Target, Transposase InsH N-terminal domain-containing protein: MSEHQITMVSLDELVSTDHQYRRFKSLFNFKAVERELLVLETEANYKGYGTLRLFKCLLLQFMEDLSDRELECYLADSNAGKWFCDFALTKTTPDYSVFSKIRKKIGTNLLSKIFTNFGSVER

Starting nanobody, numbered sequentially along the chain: QLQLVESGGGLVQPGGSLRLSCEASGFISNVNIMGWYRQAPGKQRELVAFITRRRITIYADSVKGRFTISRDNAKNTVYLQMNSLRPEDTAIYYCAAGSKPGNRFLVYWGKGTPVTVSS

Backbone model:
């Protein structure tokens, strides 16, 4: 038996095909926010995790009702959370201070669309 | 199933104040996020403010410094204190709430409460 065999799996294979995050991610209109996130990243010279990935972290935060510190722990420990936010399985996930900083930079322009885009998921 | 009931709208003179309230009731799980949108005649519905159970707040630029959102988590009630009101704040104000009953995140809307700012 192949205990000594290296097995390569993707994060996508570690998340159940019927996981609730798959439905949310497929139905959320990320196109409505992607252009603005790119502009924000360019204007602020933001680097590291990327503004779209961090927006997904904030979206997950609202869905799961998490503080910034709880979100840090959740992303570090959850394959489904990493998958939703487009982290590779082995990528270091952000600490809590990153979330507060990006929330201030994103501001009202992008986060105002949360209710509108969530509503379209369940209509 | 959540139901949202707004109150506190009305007619006020420019520079005046109003306080809107919205209570979520029904089959209540935690209400993750609550907020206010508004729609003026002929315009698209726009965000005014929202707040999470963790007290994370977001405000539209047009209301920053004049409006304050708060919530009472025990009552699942959100408040919007509107100060220094202007004629351009005239709109129907809609309460919105996001909650995750079971495995689905759902958004609920109130029927709206009208606010008129006029001499």
């Amino acid at each position: 038996m192949s205990e000594h065999q290296i097995t390569m799996v993707s994060l996508d294979e570690l998340v159940s095909t019927d996981h609730q995050y798959r439905r949310f991610k497929s139905l959320f209109n990320f196109k409505a926010v992607e252009r603005e996130l790119l502009v924000l990243e360019t204007e602020a010279n933001y680097k590291g995790y990327g503004t779209l990935r961090l927006f997904k972290c904030l979206l997950l935060q609202f869905m799961e009702d998490l503080s910034d510190r709880e979100l840090e722990c959740y992303l570090a420990d959850s394959n489904a959370g990493k998958w939703f936010c487009d982290f590779a399985l082995t990528k270091t996930t952000p600490d809590y201070s990153v979330f507060s900083k990006i929330r201030k930079k994103i501001g009202t322009n992008l986060l105002s669309k949360i209710f509108t885009n969530f509503g379209s998921v369940e209509r | 199933q959540l139901q949202l009931v707004e109150s506190g709208g009305g007619l006020v003179q420019p520079g005046g104040s109003l306080r809107l309230s919205c209570e979520a009731s029904g089959f209540i799980s935690n209400v993750n996020i609550m907020g206010w949108y508004r729609q003026a005649p002929g315009k698209q519905r726009e965000l005014v403010a929202f707040i999470t159970r963790r007290r994370i707040t977001i405000y539209a630029d047009s209301v920053k410094g004049r409006f304050t959102i708060s919530r009472d988590n025990a009552k699942n009630t959100v408040y919007l204190q509107m100060n220094s009101l202007r004629p351009e704040d005239t709109a129907i104000y809609y309460c919105a709430a996001g909650s995750k009953p079971g495995n689905r995140f759902l958004v609920y809307w109130g029927k709206g409460t009208p606010v008129t700012v006029s001499s």

All structures and effects on binding described here were computed, not measured.

## Candidate 1

The binder received valine in place of Phe50, asparagine in place of Arg53 and methionine in place of Arg54, all in CDR2. Phe50 had touched target Phe62, Leu111 and Phe115; both arginines paired with target Asp65, and Arg54 also with Glu70. Much weaker binding was computed, with no reliable pose. Losing aromatic bulk and complementary charge together may explain it.

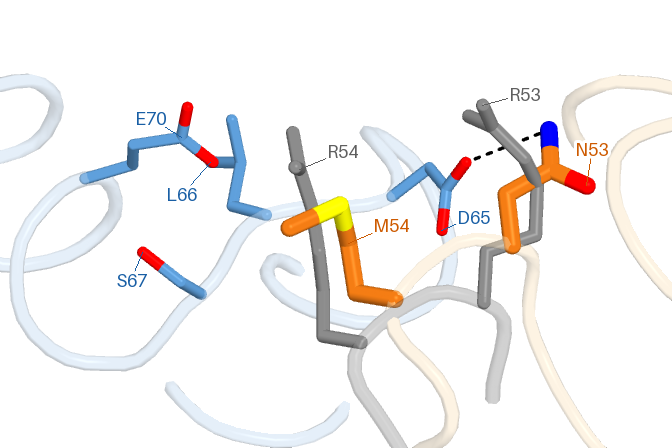
Methionine at 54 and asparagine at 53 near target Asp65 and Glu70, with old side chains gray, new ones orange and target residues blue. In every panel, a dashed line is a polar contact in that particular model; the discussion ignores those that don't recur across predictions.

## Candidate 2

This candidate carried histidine in place of Asn32, alanine in place of Thr52, isoleucine in place of Arg54 and lysine in place of Ala97. On the target, Asn32 had hydrogen-bonded to the Phe62 and Met63 backbone, Thr52 touched Phe62, Arg54 bridged Asp65 and Glu70, and Ala97 grazed Phe115. The verdict was a probable large impairment. His32 bonded to target Asp65 instead and Ile54 lay against Ser67, perhaps poor compensation for the lost polar anchors.

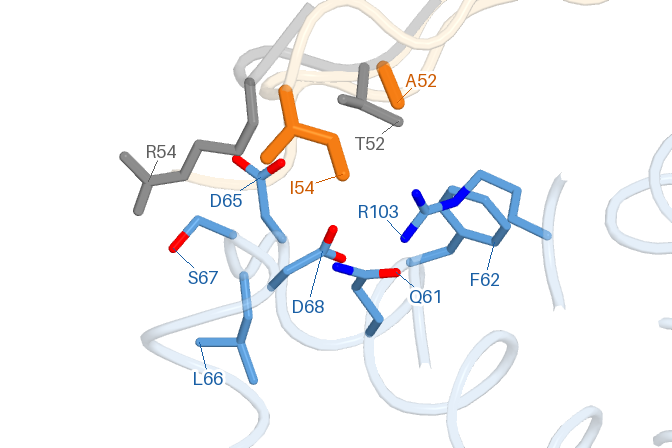
Isoleucine at 54 and alanine at 52 near target Phe62, Asp65 and Ser67.

## Candidate 3

CDR3 took leucine in place of Gly98, tryptophan in place of Phe105 and tyrosine in place of Leu106. Gly98 had grazed target Phe115, Phe105 sat against Phe24, Met63 and Phe118, and Leu106 against Glu122. The variant was predicted to bind more strongly and became the incumbent. In a shifted pose, Leu98 reached target Phe118, while Trp105 kept Phe24 and Met63 and hydrogen-bonded to Gln20; Tyr106 made no lasting contact. Fuller coverage of this hydrophobic patch plausibly helped.

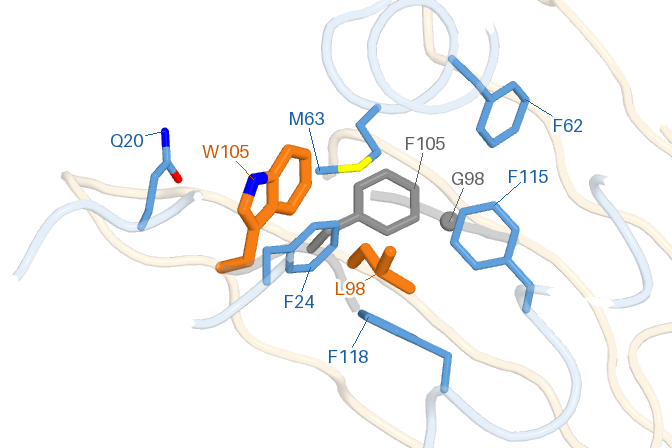
Tryptophan at 105 and leucine at 98 near target Gln20, Phe24, Met63 and Phe118.

## Candidate 4

Next came proline in place of Phe50, arginine in place of Thr52, threonine in place of Ile56 and glutamate in place of Asn103. The first three had all touched target Phe62, while Asn103 grazed Gln20. Together the replacements strongly disfavored predicted binding. No dependable pose emerged; proline may have distorted the strand facing target Phe62.

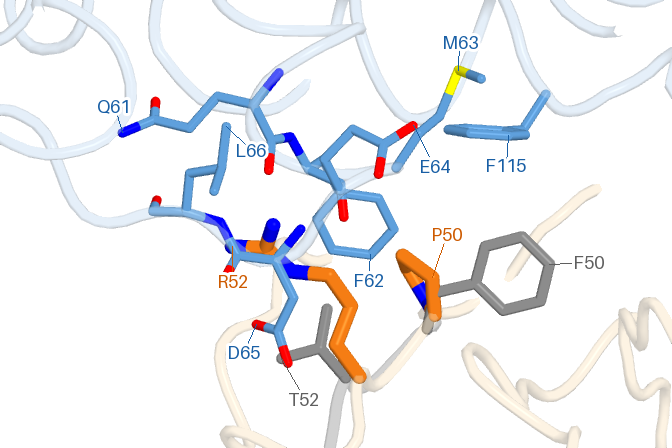
Arginine at 52 and proline at 50, overlaid on the earlier pose, near target Phe62 and Asp65.

## Candidate 5

The replacements were threonine in place of Arg53, leucine in place of Arg54, serine in place of Thr57 and phenylalanine in place of Asn103. Only Arg54 had substantial contacts, with target Asp65 and Glu70. The modelled effect was highly detrimental. The pose was uncertain, but removing both positive charges beside an acidic patch was a likely cause.

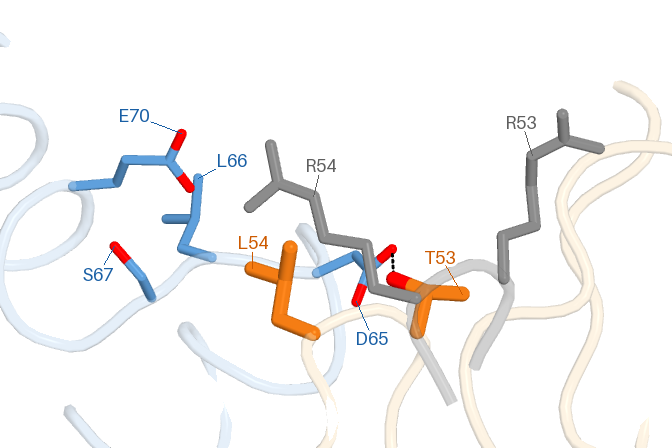
Leucine at 54 and threonine at 53 near target Asp65 and Glu70.

## Candidate 6

CDR2 took lysine in place of Arg54, which had engaged target Asp65 and Glu70, and glutamate in place of Ile58, which had touched Phe62, Leu111 and Phe115. The pair seemed favorable to predicted binding and was carried forward. The binder shifted, with Lys54 retaining the salt bridge to target Glu70 and Glu58 lying against Arg103, Lys104 and Leu111. An acid probably suited those basic neighbors, although neither replacement was tested alone.

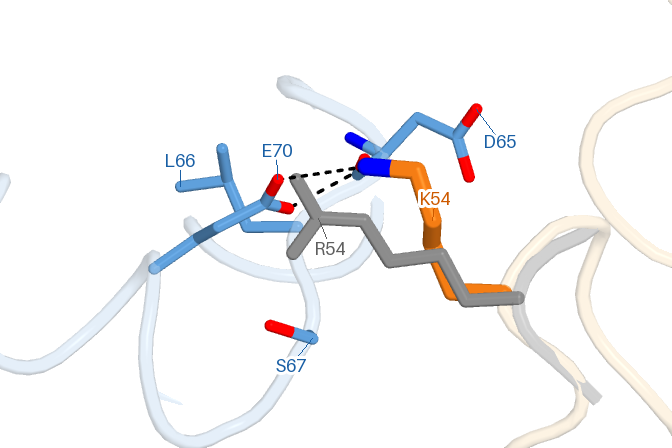
Lysine at 54 near target Asp65 and Glu70, with the old binder overlaid on the new pose.

## Candidate 7

This candidate had serine in place of Ile56, which had touched target Gln61, Ser67 and Arg103, and leucine in place of Lys100, a hydrogen-bond partner of target Gln20. Far weaker binding was computed. No trustworthy pose resulted, but serine offers less packing surface and a leucine side chain cannot hydrogen-bond, so either could have contributed.

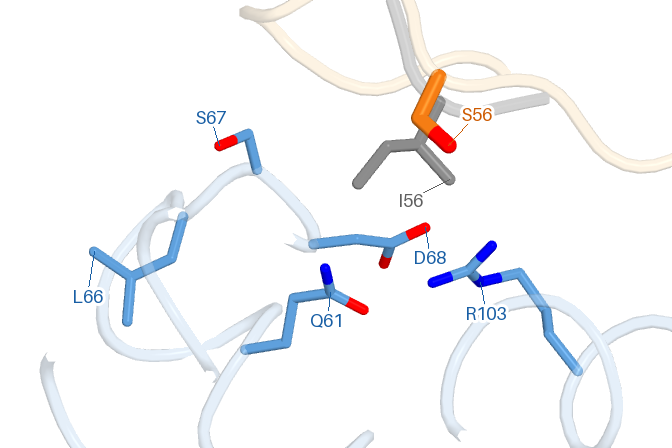
Serine at 56, overlaid on the earlier pose, near target Gln61, Ser67 and Arg103.

## Candidate 8

The binder received arginine in place of Asn30, valine in place of Ile33, leucine in place of Ile56 and isoleucine in place of Ala96. Asn30 and Ala96 had lacked stable contacts; Ile33 touched target Phe62 and Phe115, and Ile56 touched Gln61, Ser67 and Arg103. A probable improvement, this became the incumbent. Arg30 reached target Asp65 and Ile96 reached Phe115, while Val33 and Leu56 kept most earlier partners. Recruiting two idle positions may have supplied the gain.

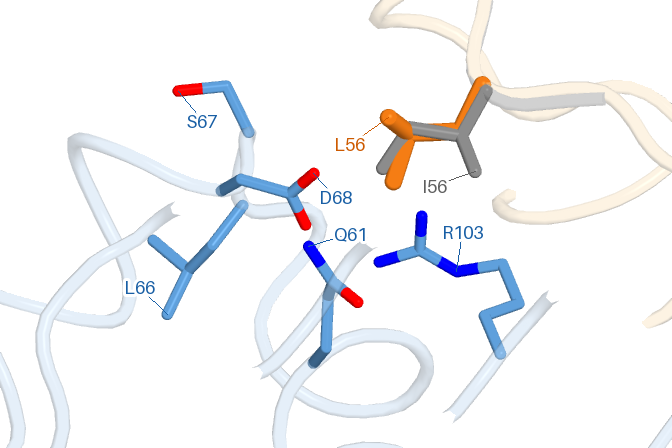
Leucine at 56 near target Gln61 and Arg103.

## Candidate 9

Two reversions put isoleucine in place of Val33, beside target Phe62 and Phe115, and arginine in place of Lys54, beside Asp65, Ser67 and Glu70. The variant was predicted to bind far less strongly than the incumbent. No reliable pose explained why; both residues had served earlier, suggesting that their fit depended on their surroundings.

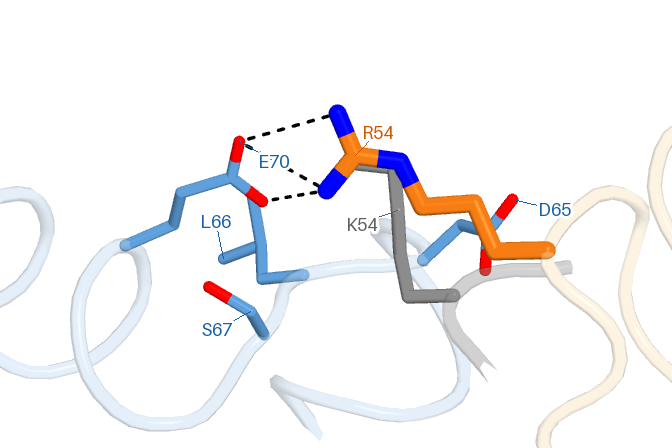
Arginine at 54 near target Asp65 and Glu70.

## Candidate 10

Next came lysine in place of Arg30, methionine in place of Val33 and threonine in place of Arg104. Arg30 had touched target Asp65, Val33 touched Phe62 and Phe115, and Arg104 sat near the like-charged Arg23. The set strongly disfavored modelled binding. Lys30 only grazed target Asp65, Met33 lost Phe62 and Ile96 lost Phe115, apparently outweighing any relief of repulsion.

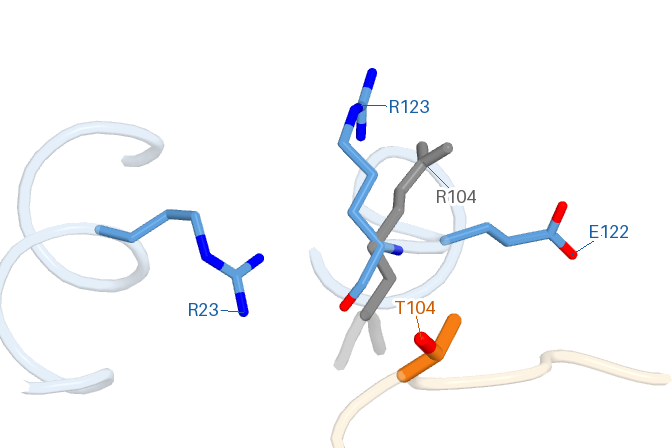
Threonine at 104 near target Arg23 and Glu122.

## Candidate 11

CDR3 took glutamate in place of Asn103, which had grazed target Arg23, and histidine in place of Val107, which had rested on Phe115. The predicted effect was detrimental. Glu103 met target Gln20 and His107 bonded to the Phe115 backbone, but binder Leu98 moved from Phe118 to Phe115. Trading hydrophobic packing for a polar contact may have been costly.

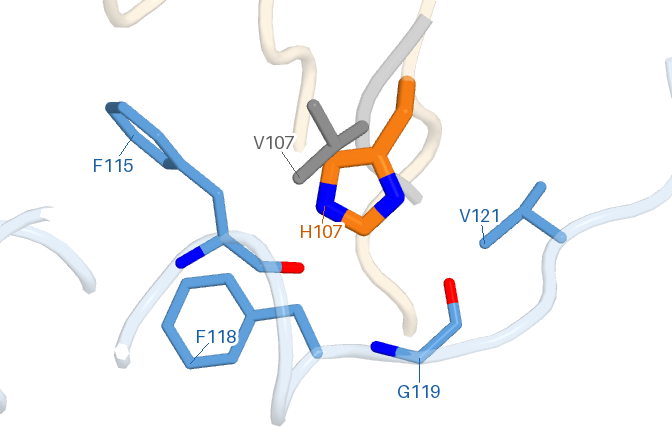
Histidine at 107 near target Phe115 and Phe118.

## Candidate 12

The replacements were arginine in place of Lys54, isoleucine in place of both Leu56 and Glu58, and arginine in place of Trp105. On the target, Lys54 had paired with Glu70 and Glu58 with Lys104; Leu56 touched Gln61 and Arg103, and Trp105 covered Phe24, Met63 and Phe118. The combination seemed very unfavorable to computed binding. The pose moved and Arg105 found no stable partner, suggesting that charge suited the hydrophobic patch poorly.

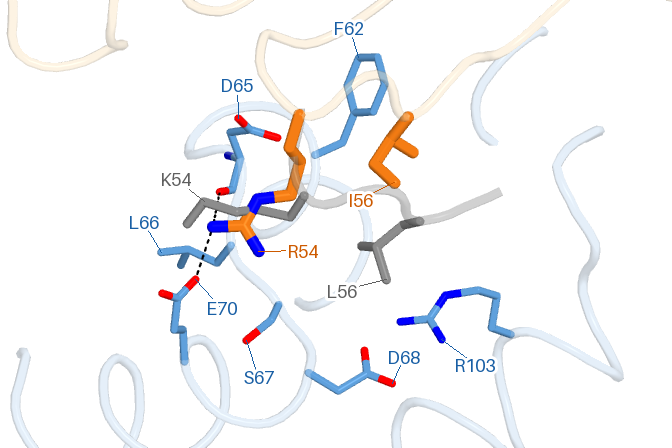
Arginine at 54 and isoleucine at 56 near target Phe62, Asp65 and Glu70.

## Candidate 13

This candidate carried isoleucine in place of both Val33 and Glu58, and phenylalanine in place of Trp105. Their target partners had included Phe115, Lys104 and Phe118, respectively. Much weaker binding was computed. All three pairings disappeared as the binder shifted and Ile58 settled against target Phe62, Leu111, Ser112 and Phe115, hinting that glutamate had helped set the orientation.

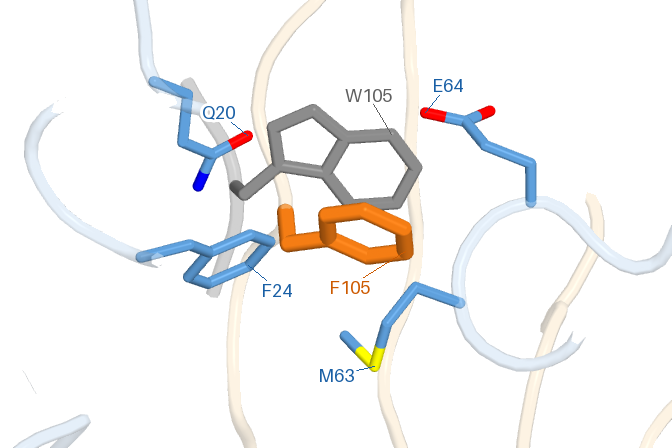
Phenylalanine at 105 near target Gln20, Phe24 and Met63, with the old binder overlaid on the new pose.

## Candidate 14

The binder received aspartate in place of Asn32, leucine in place of Glu58, phenylalanine in place of Trp105 and alanine in place of Tyr106. These had engaged, in order, the target's Phe62 and Met63 backbone, Lys104, the Phe24 patch and Glu122. The result was a probable large impairment. Phe105 kept the patch, but Asp32 and Ala106 disengaged and Leu58 formed no salt bridge, making those losses likelier causes.

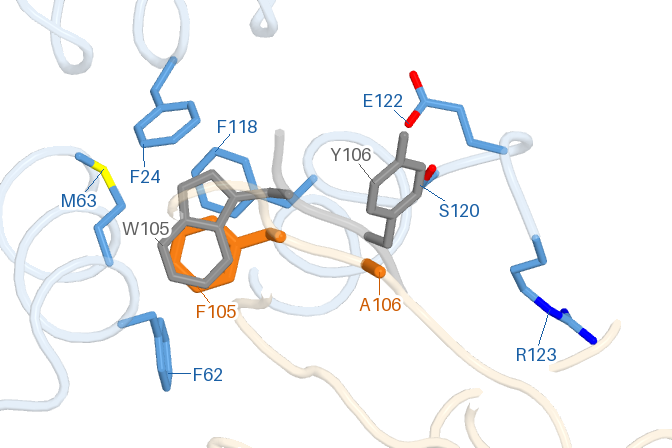
Phenylalanine at 105 and alanine at 106 near target Phe24, Phe118 and Glu122.

## Candidate 15

Next came isoleucine in place of Thr52, valine in place of Ile96 and leucine in place of Lys100, which had contacted target Phe62, Phe115 and Gln20, respectively. The variant was predicted to bind far less strongly than the incumbent. Like Candidate 7, it lacked a reliable pose, casting suspicion on their shared Leu100 without isolating it.

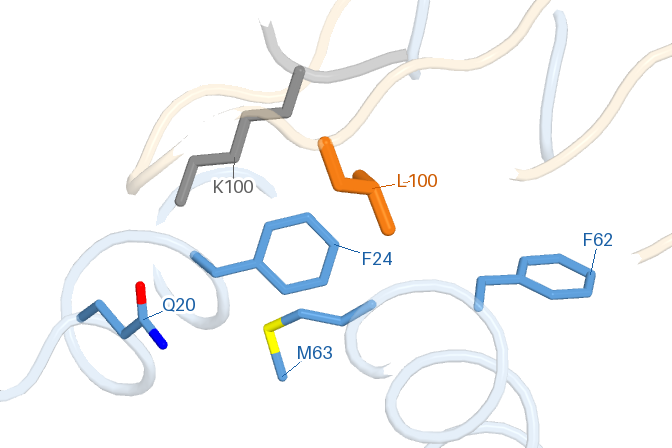
Leucine at 100 near target Gln20 and Phe24.

## Candidate 16

The replacements were tyrosine in place of both Arg30 and Phe50, and serine in place of Leu56. Arg30 had touched target Asp65; Phe50 met Phe62, Leu111 and Phe115; Leu56 met Gln61 and Arg103. The set strongly disfavored predicted binding. Tyr30 hydrogen-bonded to target Asp65, but Tyr50 lost Leu111, Ser56 only grazed Arg103 and binder Arg53 lost its salt bridge, probably a poor exchange.

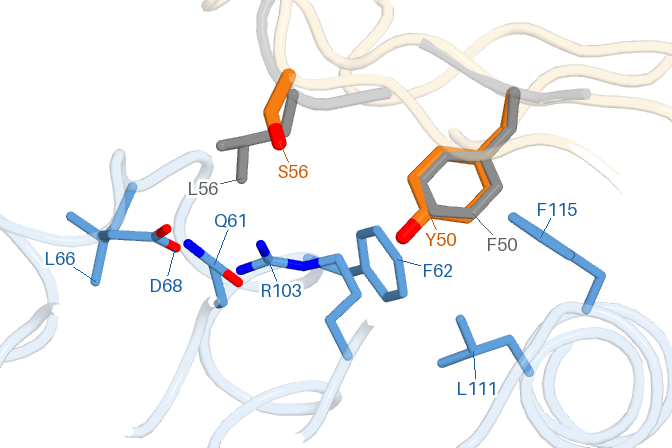
Tyrosine at 50 and serine at 56 near target Phe62, Arg103 and Leu111.

## Candidate 17

Reversions put arginine in place of Lys54, isoleucine in place of Glu58 and leucine in place of Tyr106, whose target partners had included Glu70, Lys104 and Glu122, respectively. The computed effect was highly detrimental. Only the first pairing survived, and the pose shifted, as it had whenever Ile58 returned. Its extra hydrophobic contact apparently could not offset the losses.

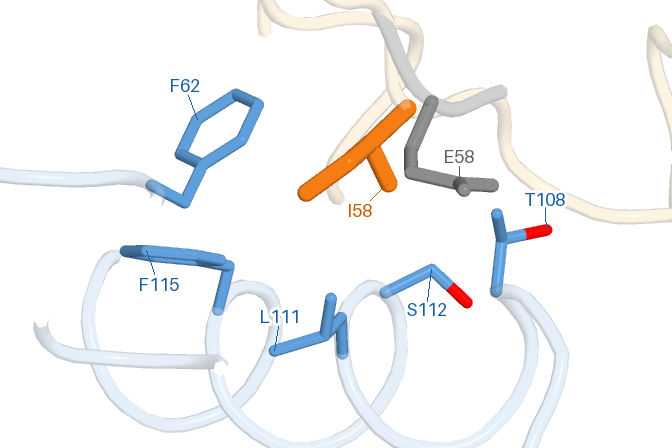
Isoleucine at 58 near target Phe62, Leu111 and Phe115, with the old binder overlaid on the new pose.

## What the predictions favored

Candidate 8, which also carried the replacements from Candidates 3 and 6, was best overall, with predicted binding far better than at the start.

Final sequence: QLQLVESGGGLVQPGGSLRLSCEASGFISRVNVMGWYRQAPGKQRELVAFITRKRLTEYADSVKGRFTISRDNAKNTVYLQMNSLRPEDTAIYYCIALSKPGNRWYVYWGKGTPVTVSS

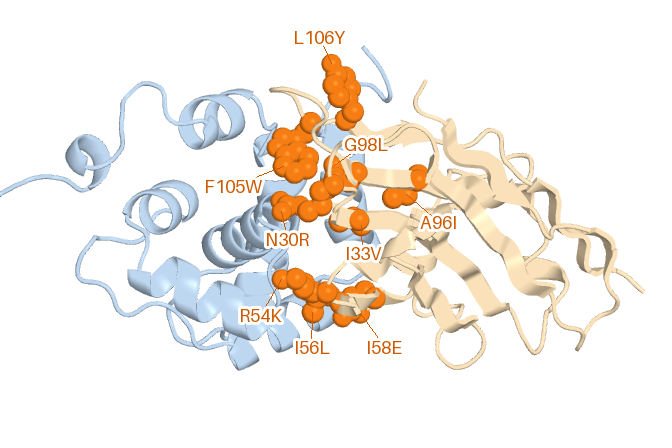
The final complex, with the target pale blue, the binder pale orange and changed side chains as orange spheres.

The predictions favored hydrophobic coverage of two target patches. Binder Val33, Leu47, Phe50, Ile96 and Val107 covered the surface formed by Phe62, Leu111 and Phe115, while Leu98 and Trp105 covered that of Phe24, Met63 and Phe118.

Around these, they favored complementary charge: binder Arg30, Arg53 and Lys54 toward the target's Asp65 and Glu70 patch, and Glu58 toward target Arg103 and Lys104. Binder Asn32 and Lys100 supplied hydrogen bonds to the target's backbone and Gln20, respectively.

Disfavored designs removed those bonds or the positive charge at 54, put small polar residues at 56, restored a hydrophobe at 58 or placed a charge at 105. Even conservative reversions at 33 and 54 fared badly together. Because replacements always came in groups, each single-position preference remained an inference.